Redesigning a minibinder against a NIPSNAP domain

The target is a bacterial NIPSNAP domain-containing protein.

Target sequence: MIVARHEYTVASGRADEALAWLREVRDWESYRLIYPRGCQISAMTVGRVHKVVVEAEYASLEEYLACLRSATRQKEYAAWRRRQGDLCLDVYGCYRHANGAAEELEGAPSLA

Starting binder sequence: QIPFTFGLLAGLIQDQYIPEVKKDKESKVTKKEIKELEKLAKKIKKSKDPEKDLKKFFKIAEKGNKEWLEDMKKMLKYFREDIAKAEKRAQ

Co-folded model of the target and the binder:
Amino acid sequence: MIVARHEYTVASGRADEALAWLREVRDWESYRLIYPRGCQISAMTVGRVHKVVVEAEYASLEEYLACLRSATRQKEYAAWRRRQGDLCLDVYGCYRHANGAAEELEGAPSLA
Amino acid sequence: QIPFTFGLLAGLIQDQYIPEVKKDKESKVTKKEIKELEKLAKKIKKSKDPEKDLKKFFKIAEKGNKEWLEDMKKMLKYFREDIAKAEKRAQ
Repeated sequence: MIVARHEYTVASGRADEALAWLREVRDWESYRLIYPRGCQISAMTVGRVHKVVVEAEYASLEEYLACLRSATRQKEYAAWRRRQGDLCLDVYGCYRHANGAAEELEGAPSLA
Repeated sequence: QIPFTFGLLAGLIQDQYIPEVKKDKESKVTKKEIKELEKLAKKIKKSKDPEKDLKKFFKIAEKGNKEWLEDMKKMLKYFREDIAKAEKRAQ
């Protein structure tokens, strides 16, 4: 069991829009193909930097990778990704095992 | 972020592409080439020039599952966009 986490650094003044942008994936017919166990969306502040965060649980790294691939195939994905460029300055990804050990991620893909 | 991107690609090669090719009785990818793909996947994770190793992968993999390769190229396009934006911001 792993938890995948994507942290989006939000453009100034765009935090509410970025949260709505992440939440849009929940309205896709394919939502459960991408997030079989749902996702948690939150906002946080680190110093003066605002971030929006998606966490989702997967049975394994293999399942996470399959869901990642599925997301890129969805008809809504290209337009959703173009809006990322306007809303976010960058994205950081990581994952942890369900028993608390975090593994360092570098170059996180920006998936819903 | 570059090592994570190519680490994911290496994982997709190891966990999806290679098993599919091994199961495909009509695959033109030989057992010798499958062994080479396994070596490339491990190399990509630690490579200082992962684009070069990935180019070698695609050359061998062209004989296999084309749908998987197209999905992978699309994912790589989005990954490169994220990397480019992060690099520009760090300047």

All structures and binding effects described here are computed estimates, plausible perhaps, but never measured.

The first candidate changes the binder from K to W at position 85 and R to L at position 89, both in helix 4. K85 hydrogen-bonds to the backbone of target G85 and C88, R89 forms a salt bridge with target D90, and both touch target L89. These replacements yield a binder predicted to grip the target less firmly than the starting design. It cannot be placed reliably on the target, but neither hydrophobic newcomer has a charge, so lost polar pairing is a plausible cause. The starting design stays.

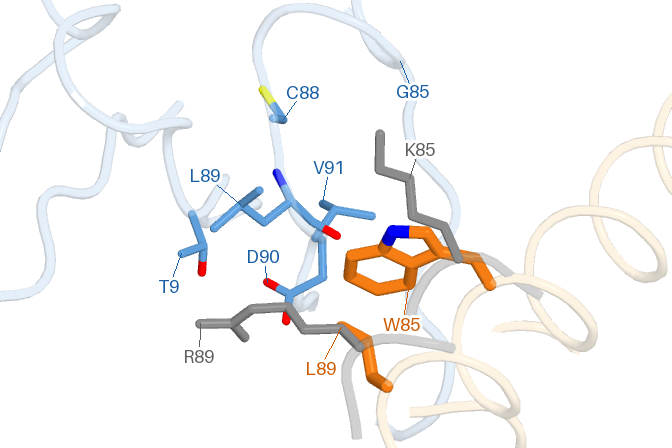
K to W at 85 and R to L at 89, overlaid on the earlier pose, with old side chains gray, new ones orange, and target residues including G85, C88 and D90 blue. The close-ups each come from a single predicted structure, whose polar contacts are dashed; the description keeps to bonds found in a majority of the models.

The next candidate has L to M at position 9 and P to R at position 19, helix 1 sites with no lasting target contact. If these are applied, binding is predicted to go up sharply. The binder shifts: M9 lies against target Y64 and L65, R19 pairs with target E62, Q1 meets target C94, and I2 bonds backbone to backbone with target Y95, while L8 leaves target L65. Flexible methionine may fit better, and removing proline may steady the helix, but their contributions cannot be separated. This becomes the best design so far.

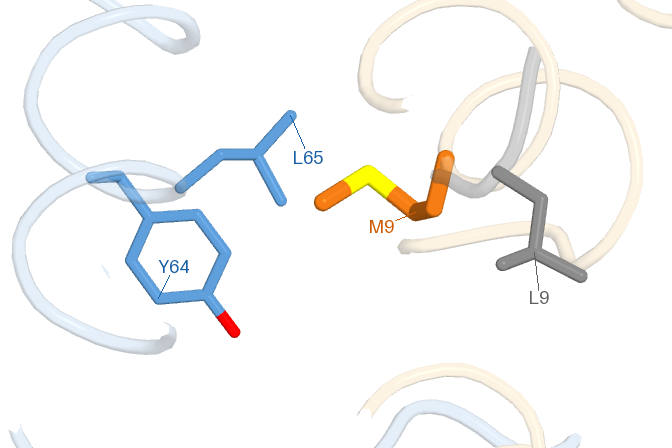
L to M at position 9, with target Y64 and L65.

Building on it, a candidate tries Q to M at position 1, in the opening loop, and E to W at position 67, in helix 4. Q1 touches target C94, and E67 forms a salt bridge with target R73. Predicted binding trails far behind that of the best design so far. No dependable pose emerges, so the loss of the charge facing R73 is only a possible explanation. Both replacements are dropped.

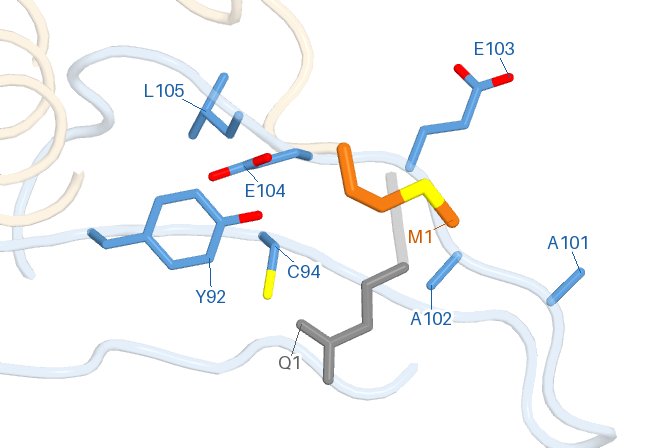
Q to M at position 1, overlaid on the earlier pose, near target Y92 and C94.

Now take I to H at position 2 and Y to W at position 78. In the loop, I2 touches target Y95 and bonds to its backbone; in helix 4, Y78 rests against target Y77 and R81. Given these replacements, the binder is expected to bind about as well as the best design so far. H2 keeps the backbone bond, which needs no particular side chain, and W78 preserves the aromatic packing while reaching target A78. Elsewhere some contacts fade, including K74's hydrogen bond to target T72. Neither replacement is kept.

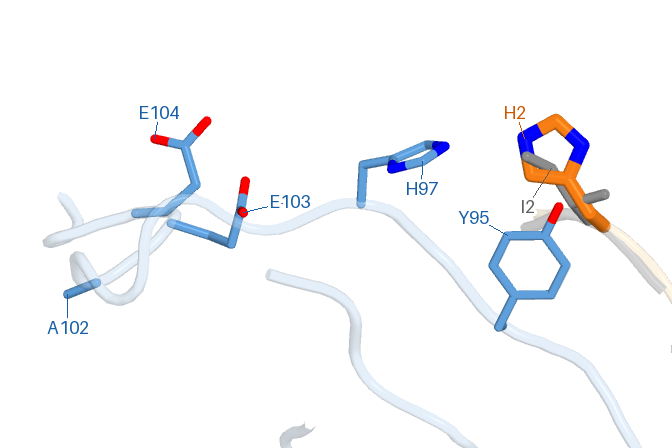
I to H at position 2, near target Y95 and H97.

Consider T to S at loop position 5 and I to L at position 83 in helix 4. T5 only grazes target E106, and I83 has no persistent partner on the target. Relative to the best design so far, predicted affinity is raised. Neither new residue holds a target contact, and the binder even loses those of F4 with target L61, M9 with target L65, and R19 with target E62. The contacts do not explain the gain. Both replacements are carried forward.

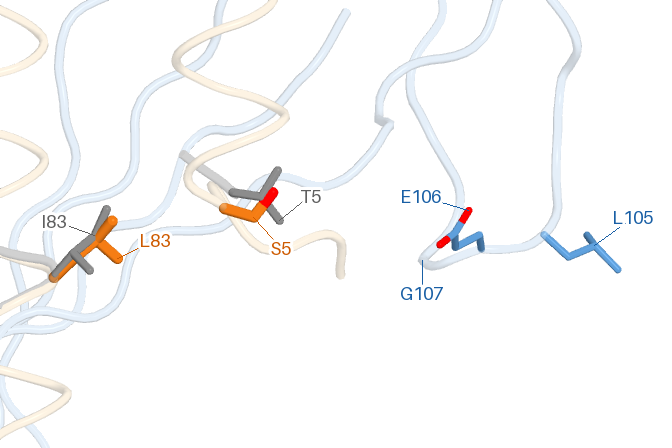
T to S at 5 and I to L at 83, with target L105, E106 and G107.

Another candidate combines Q to M at position 1 with I to K at position 2, where the loop meets target C94 and Y95. For this variant, modelled affinity stays about level with the best design so far. M1 spreads over target R5, C94, Y95 and R96, while K2 retains the packing and backbone bond at Y95. Broader contact evidently need not help, and neither replacement is adopted. Since methionine is tolerated here, W67 looks the likelier culprit in the earlier pairing.

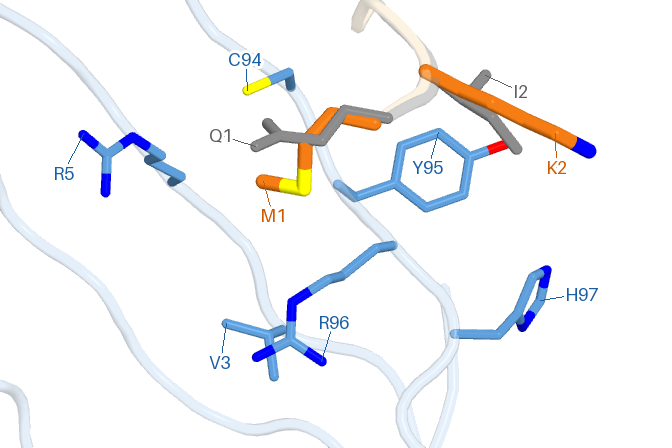
Q to M at 1 and I to K at 2, with target R5, C94, Y95 and R96.

Next come Q to L at position 16 in helix 1 and R to Y at position 89. Q16 touches target L65, while R89 touches target L89 and pairs with target D90. The replacements yield a binder predicted to grip about as firmly as the best design so far. L16 contacts target E62 and L65, and binder R19 regains its salt bridge to E62. Y89 lies against target T9, L89 and D90 without a charge pair. Gains along helix 1 may offset that loss. The candidate is set aside.

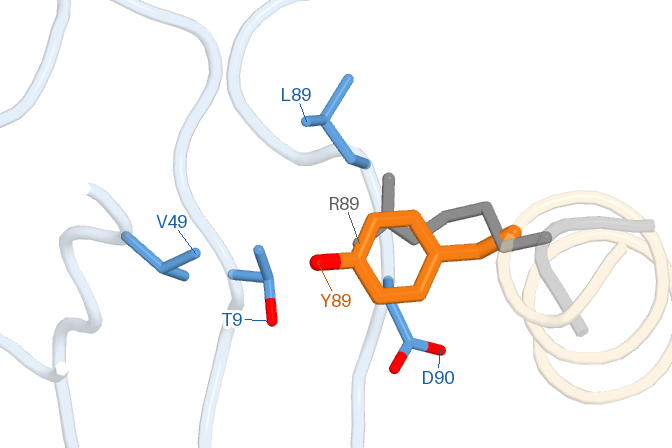
R to Y at position 89, with target T9, L89 and D90.

The following candidate has L to F at position 12 in helix 1 and D to Q at position 71 in helix 4. L12 touches target L61, and D71 forms salt bridges with target R69 and R73. If these replacements are applied to the best design so far, binding is expected to go down. F12 reaches target L65 as well as L61, but Q71 only hydrogen-bonds to R69 and leans on R73. A neutral amide is probably a poor substitute for a negative charge between arginines. Both replacements are discarded.

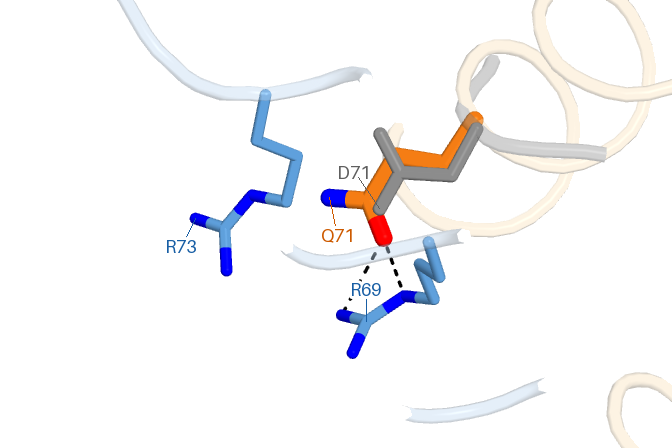
D to Q at position 71, with target R69 and R73.

Now try P to A at loop position 3 and E to F at position 67. P3 brushes target Y92, G93 and C94, and E67 pairs with target R73. Computed binding trails that of the best design so far, which stays. A3 touches Y92, and F67 still lies against R73 but cannot form the salt bridge. As with tryptophan here, the missing charge is a likely cost, although alanine may also loosen the loop.

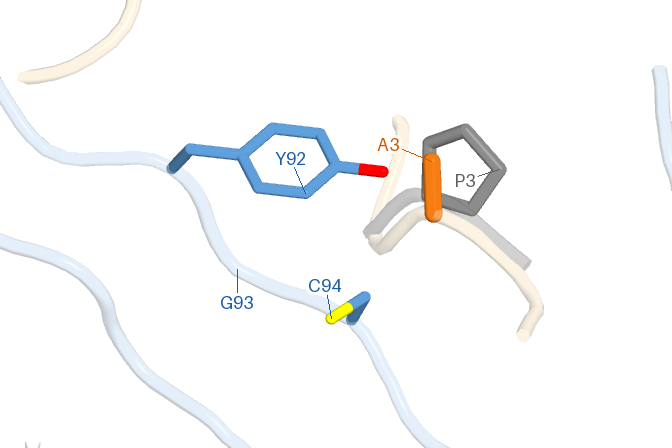
P to A at position 3, with target Y92, G93 and C94.

One candidate trades aromatic residues, with F to Y at loop position 4 and Y to F at position 78. F4 nestles among target A4, Y64, G93, C94 and Y95; Y78 rests on target Y77 and R81, its backbone hydrogen-bonded to R81. Given this pair, the binder is predicted to bind worse than the best design so far. Y4 exchanges target A4 for H6 and adds a hydrogen bond to the C94 backbone. F78 gains target T72 but loses the bond to R81. A hydroxyl may suit the largely nonpolar site around position 4 poorly, though either replacement could be responsible. Neither is kept.

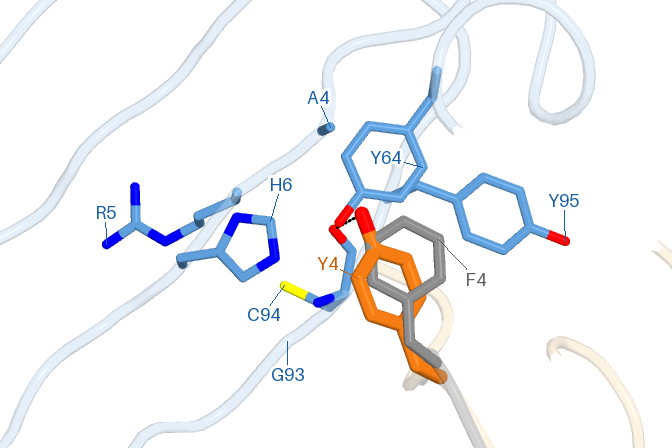
F to Y at position 4, with target A4, H6, Y64, C94 and Y95.

The next pair is R to H at position 19 and D to E at position 82 in helix 4. R19 only skims target E62, whereas D82 forms a salt bridge with target R81, hydrogen-bonds to target Q84 and touches target V91. Relative to the best design so far, predicted affinity is greatly lowered. H19 finds no stable partner. E82 keeps R81 and V91 but misses Q84, and binder Y78 slips off target Y77. The longer acid may upset the local fit despite its unchanged charge. The pair is rejected.

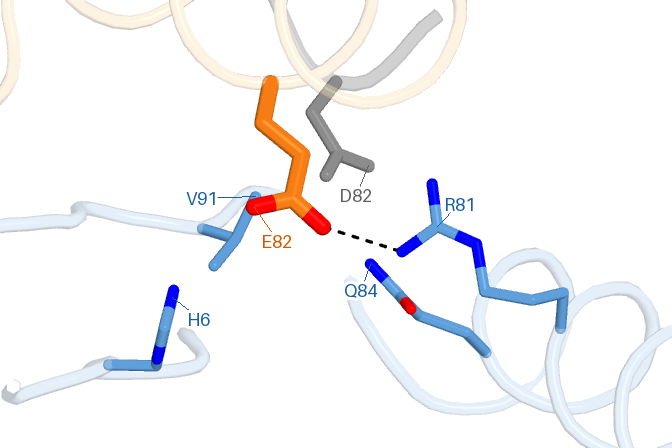
D to E at position 82, with target R81, Q84 and V91.

Within helix 4, a candidate makes D to W at position 71 and Y to Q at position 78. D71 pairs with target R69 and R73, and Y78 lies against target Y77 and R81. For this variant, computed affinity falls steeply from the best design so far, which is retained. The binder's placement is too uncertain to read new contacts. Removing an acid and an aromatic ring together presumably strips this helix of much of its hold.

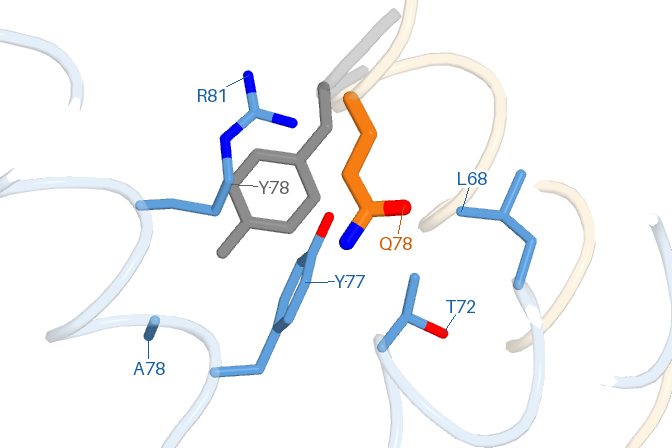
Y to Q at position 78, overlaid on the earlier pose, near target T72, Y77 and R81.

Then come P to L at position 3 and M to P at position 9. P3 lightly meets the target strand from Y92 to C94, and M9 rests on target Y64. These yield a binder predicted to grip far less firmly than the best design so far. The pose moves: L3 has no lasting contact, P9 just grazes target E106, and binder F4 loses target A4 and Y95. Proline, lacking a backbone hydrogen-bond donor, probably distorts helix 1. Both replacements are dropped.

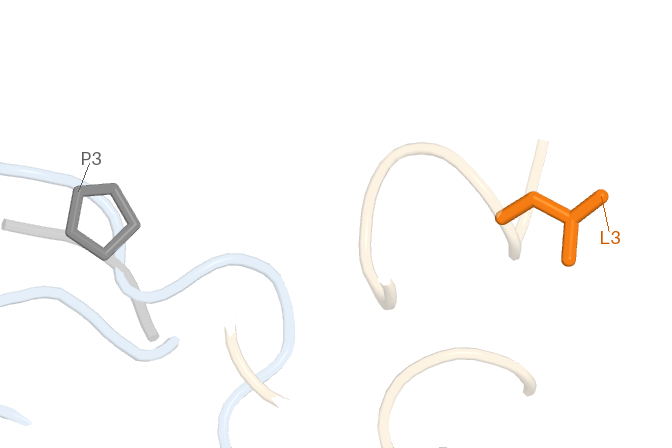
P to L at position 3, with the old binder overlaid on the new pose.

Another candidate has R to Y at position 19, near target E62, and D to T at position 82, which engages target R81, Q84 and V91. If these are applied to the best design so far, binding is predicted to go down a long way. Y19 makes no steady contact, and T82 keeps only V91. Threonine lacks the charge to pair with R81 and, like glutamate, misses Q84. This suggests that aspartate matters, although both candidates altering it also replace binder R19. Nothing is carried forward.

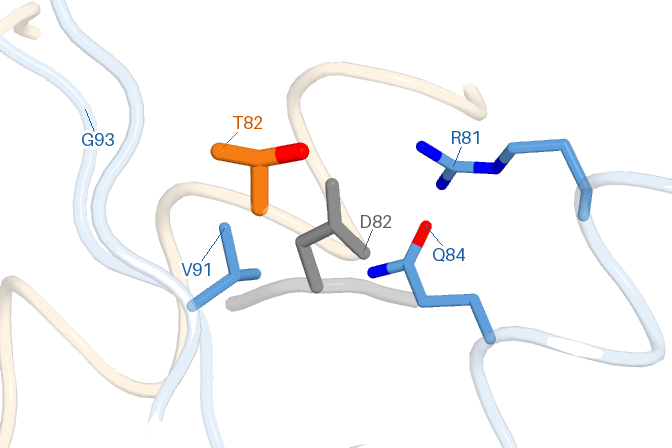
D to T at position 82, with target R81, Q84 and V91.

Now take I to Q at position 13 in helix 1 and Y to V at position 78. I13 touches target L65, and Y78 touches target Y77 and R81. Modelled binding lags far behind that of the best design so far, which stands. Both new residues keep the same partners, so the contacts alone do not explain the drop. Polar glutamine may suit the target's leucine poorly, and valine offers less surface than a ring while also being less suited to a helix.

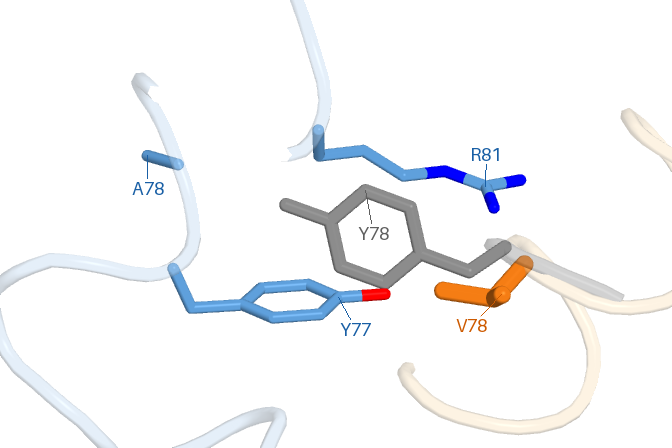
Y to V at position 78, with target Y77, A78 and R81.

A further candidate makes Q to Y at position 1 and K to H at position 74 in helix 4. Q1 meets target C94, and K74 lies against target T72. Given these replacements, the binder is expected to bind much worse than the best design so far. Y1 packs broadly and hydrogen-bonds to target E55 and R96, but H74 loses its hold on T72. Binder Q16 and M75 also leave target L65, and binder K85 leaves target L89. Losses along the helices may outweigh the gains at the tip, and the pair is discarded.

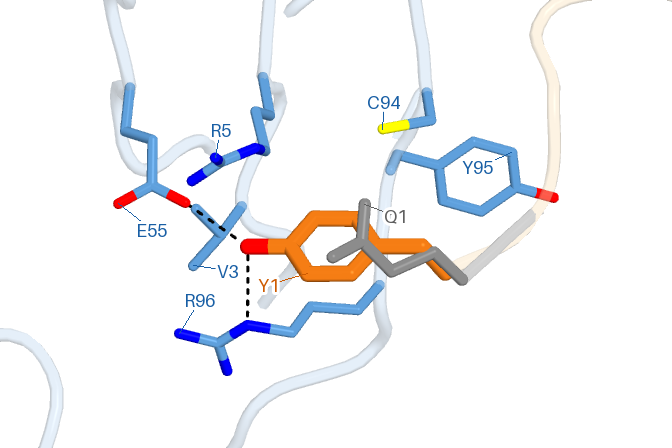
Q to Y at position 1, with target R5, E55, C94, Y95 and R96.

The best design overall carries T to S at position 5, L to M at 9, P to R at 19 and I to L at 83. It has a confidently modelled interface and is predicted to bind far better than the start.

Final sequence: QIPFSFGLMAGLIQDQYIREVKKDKESKVTKKEIKELEKLAKKIKKSKDPEKDLKKFFKIAEKGNKEWLEDMKKMLKYFREDLAKAEKRAQ

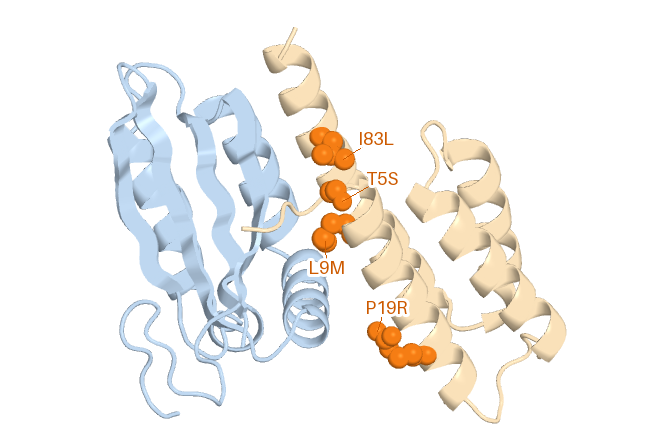
The final complex, with the target pale blue, the binder pale orange and side chains that differ from the start as orange spheres.

Because replacements come in pairs, preferences at single positions are inferences. The predictions favor an opening loop whose backbone, at positions 2 and 4, bonds to the target strand at Y95 and G93, with phenylalanine at 4 and some freedom of side chain at 2. In helix 1 they favor nonpolar M9, L12 and I13 against target Y64, L61 and L65. Binder S5, R19 and L83 accompany the gains but make no firm contact in the final complex.

Along helix 4, the predictions favor acids facing the target's arginines: E67 for R73, D71 for R69 and R73, and the short D82 for R81. Between these, binder M75 covers target L65 and L68, and position 78 suits tyrosine or tryptophan. Binder K85 and R89 meet target backbone and D90, although tyrosine can be tolerated at 89. The predictions argue against neutralizing those acids, lengthening D82, shrinking residue 78, making both 85 and 89 hydrophobic, or putting proline into helix 1.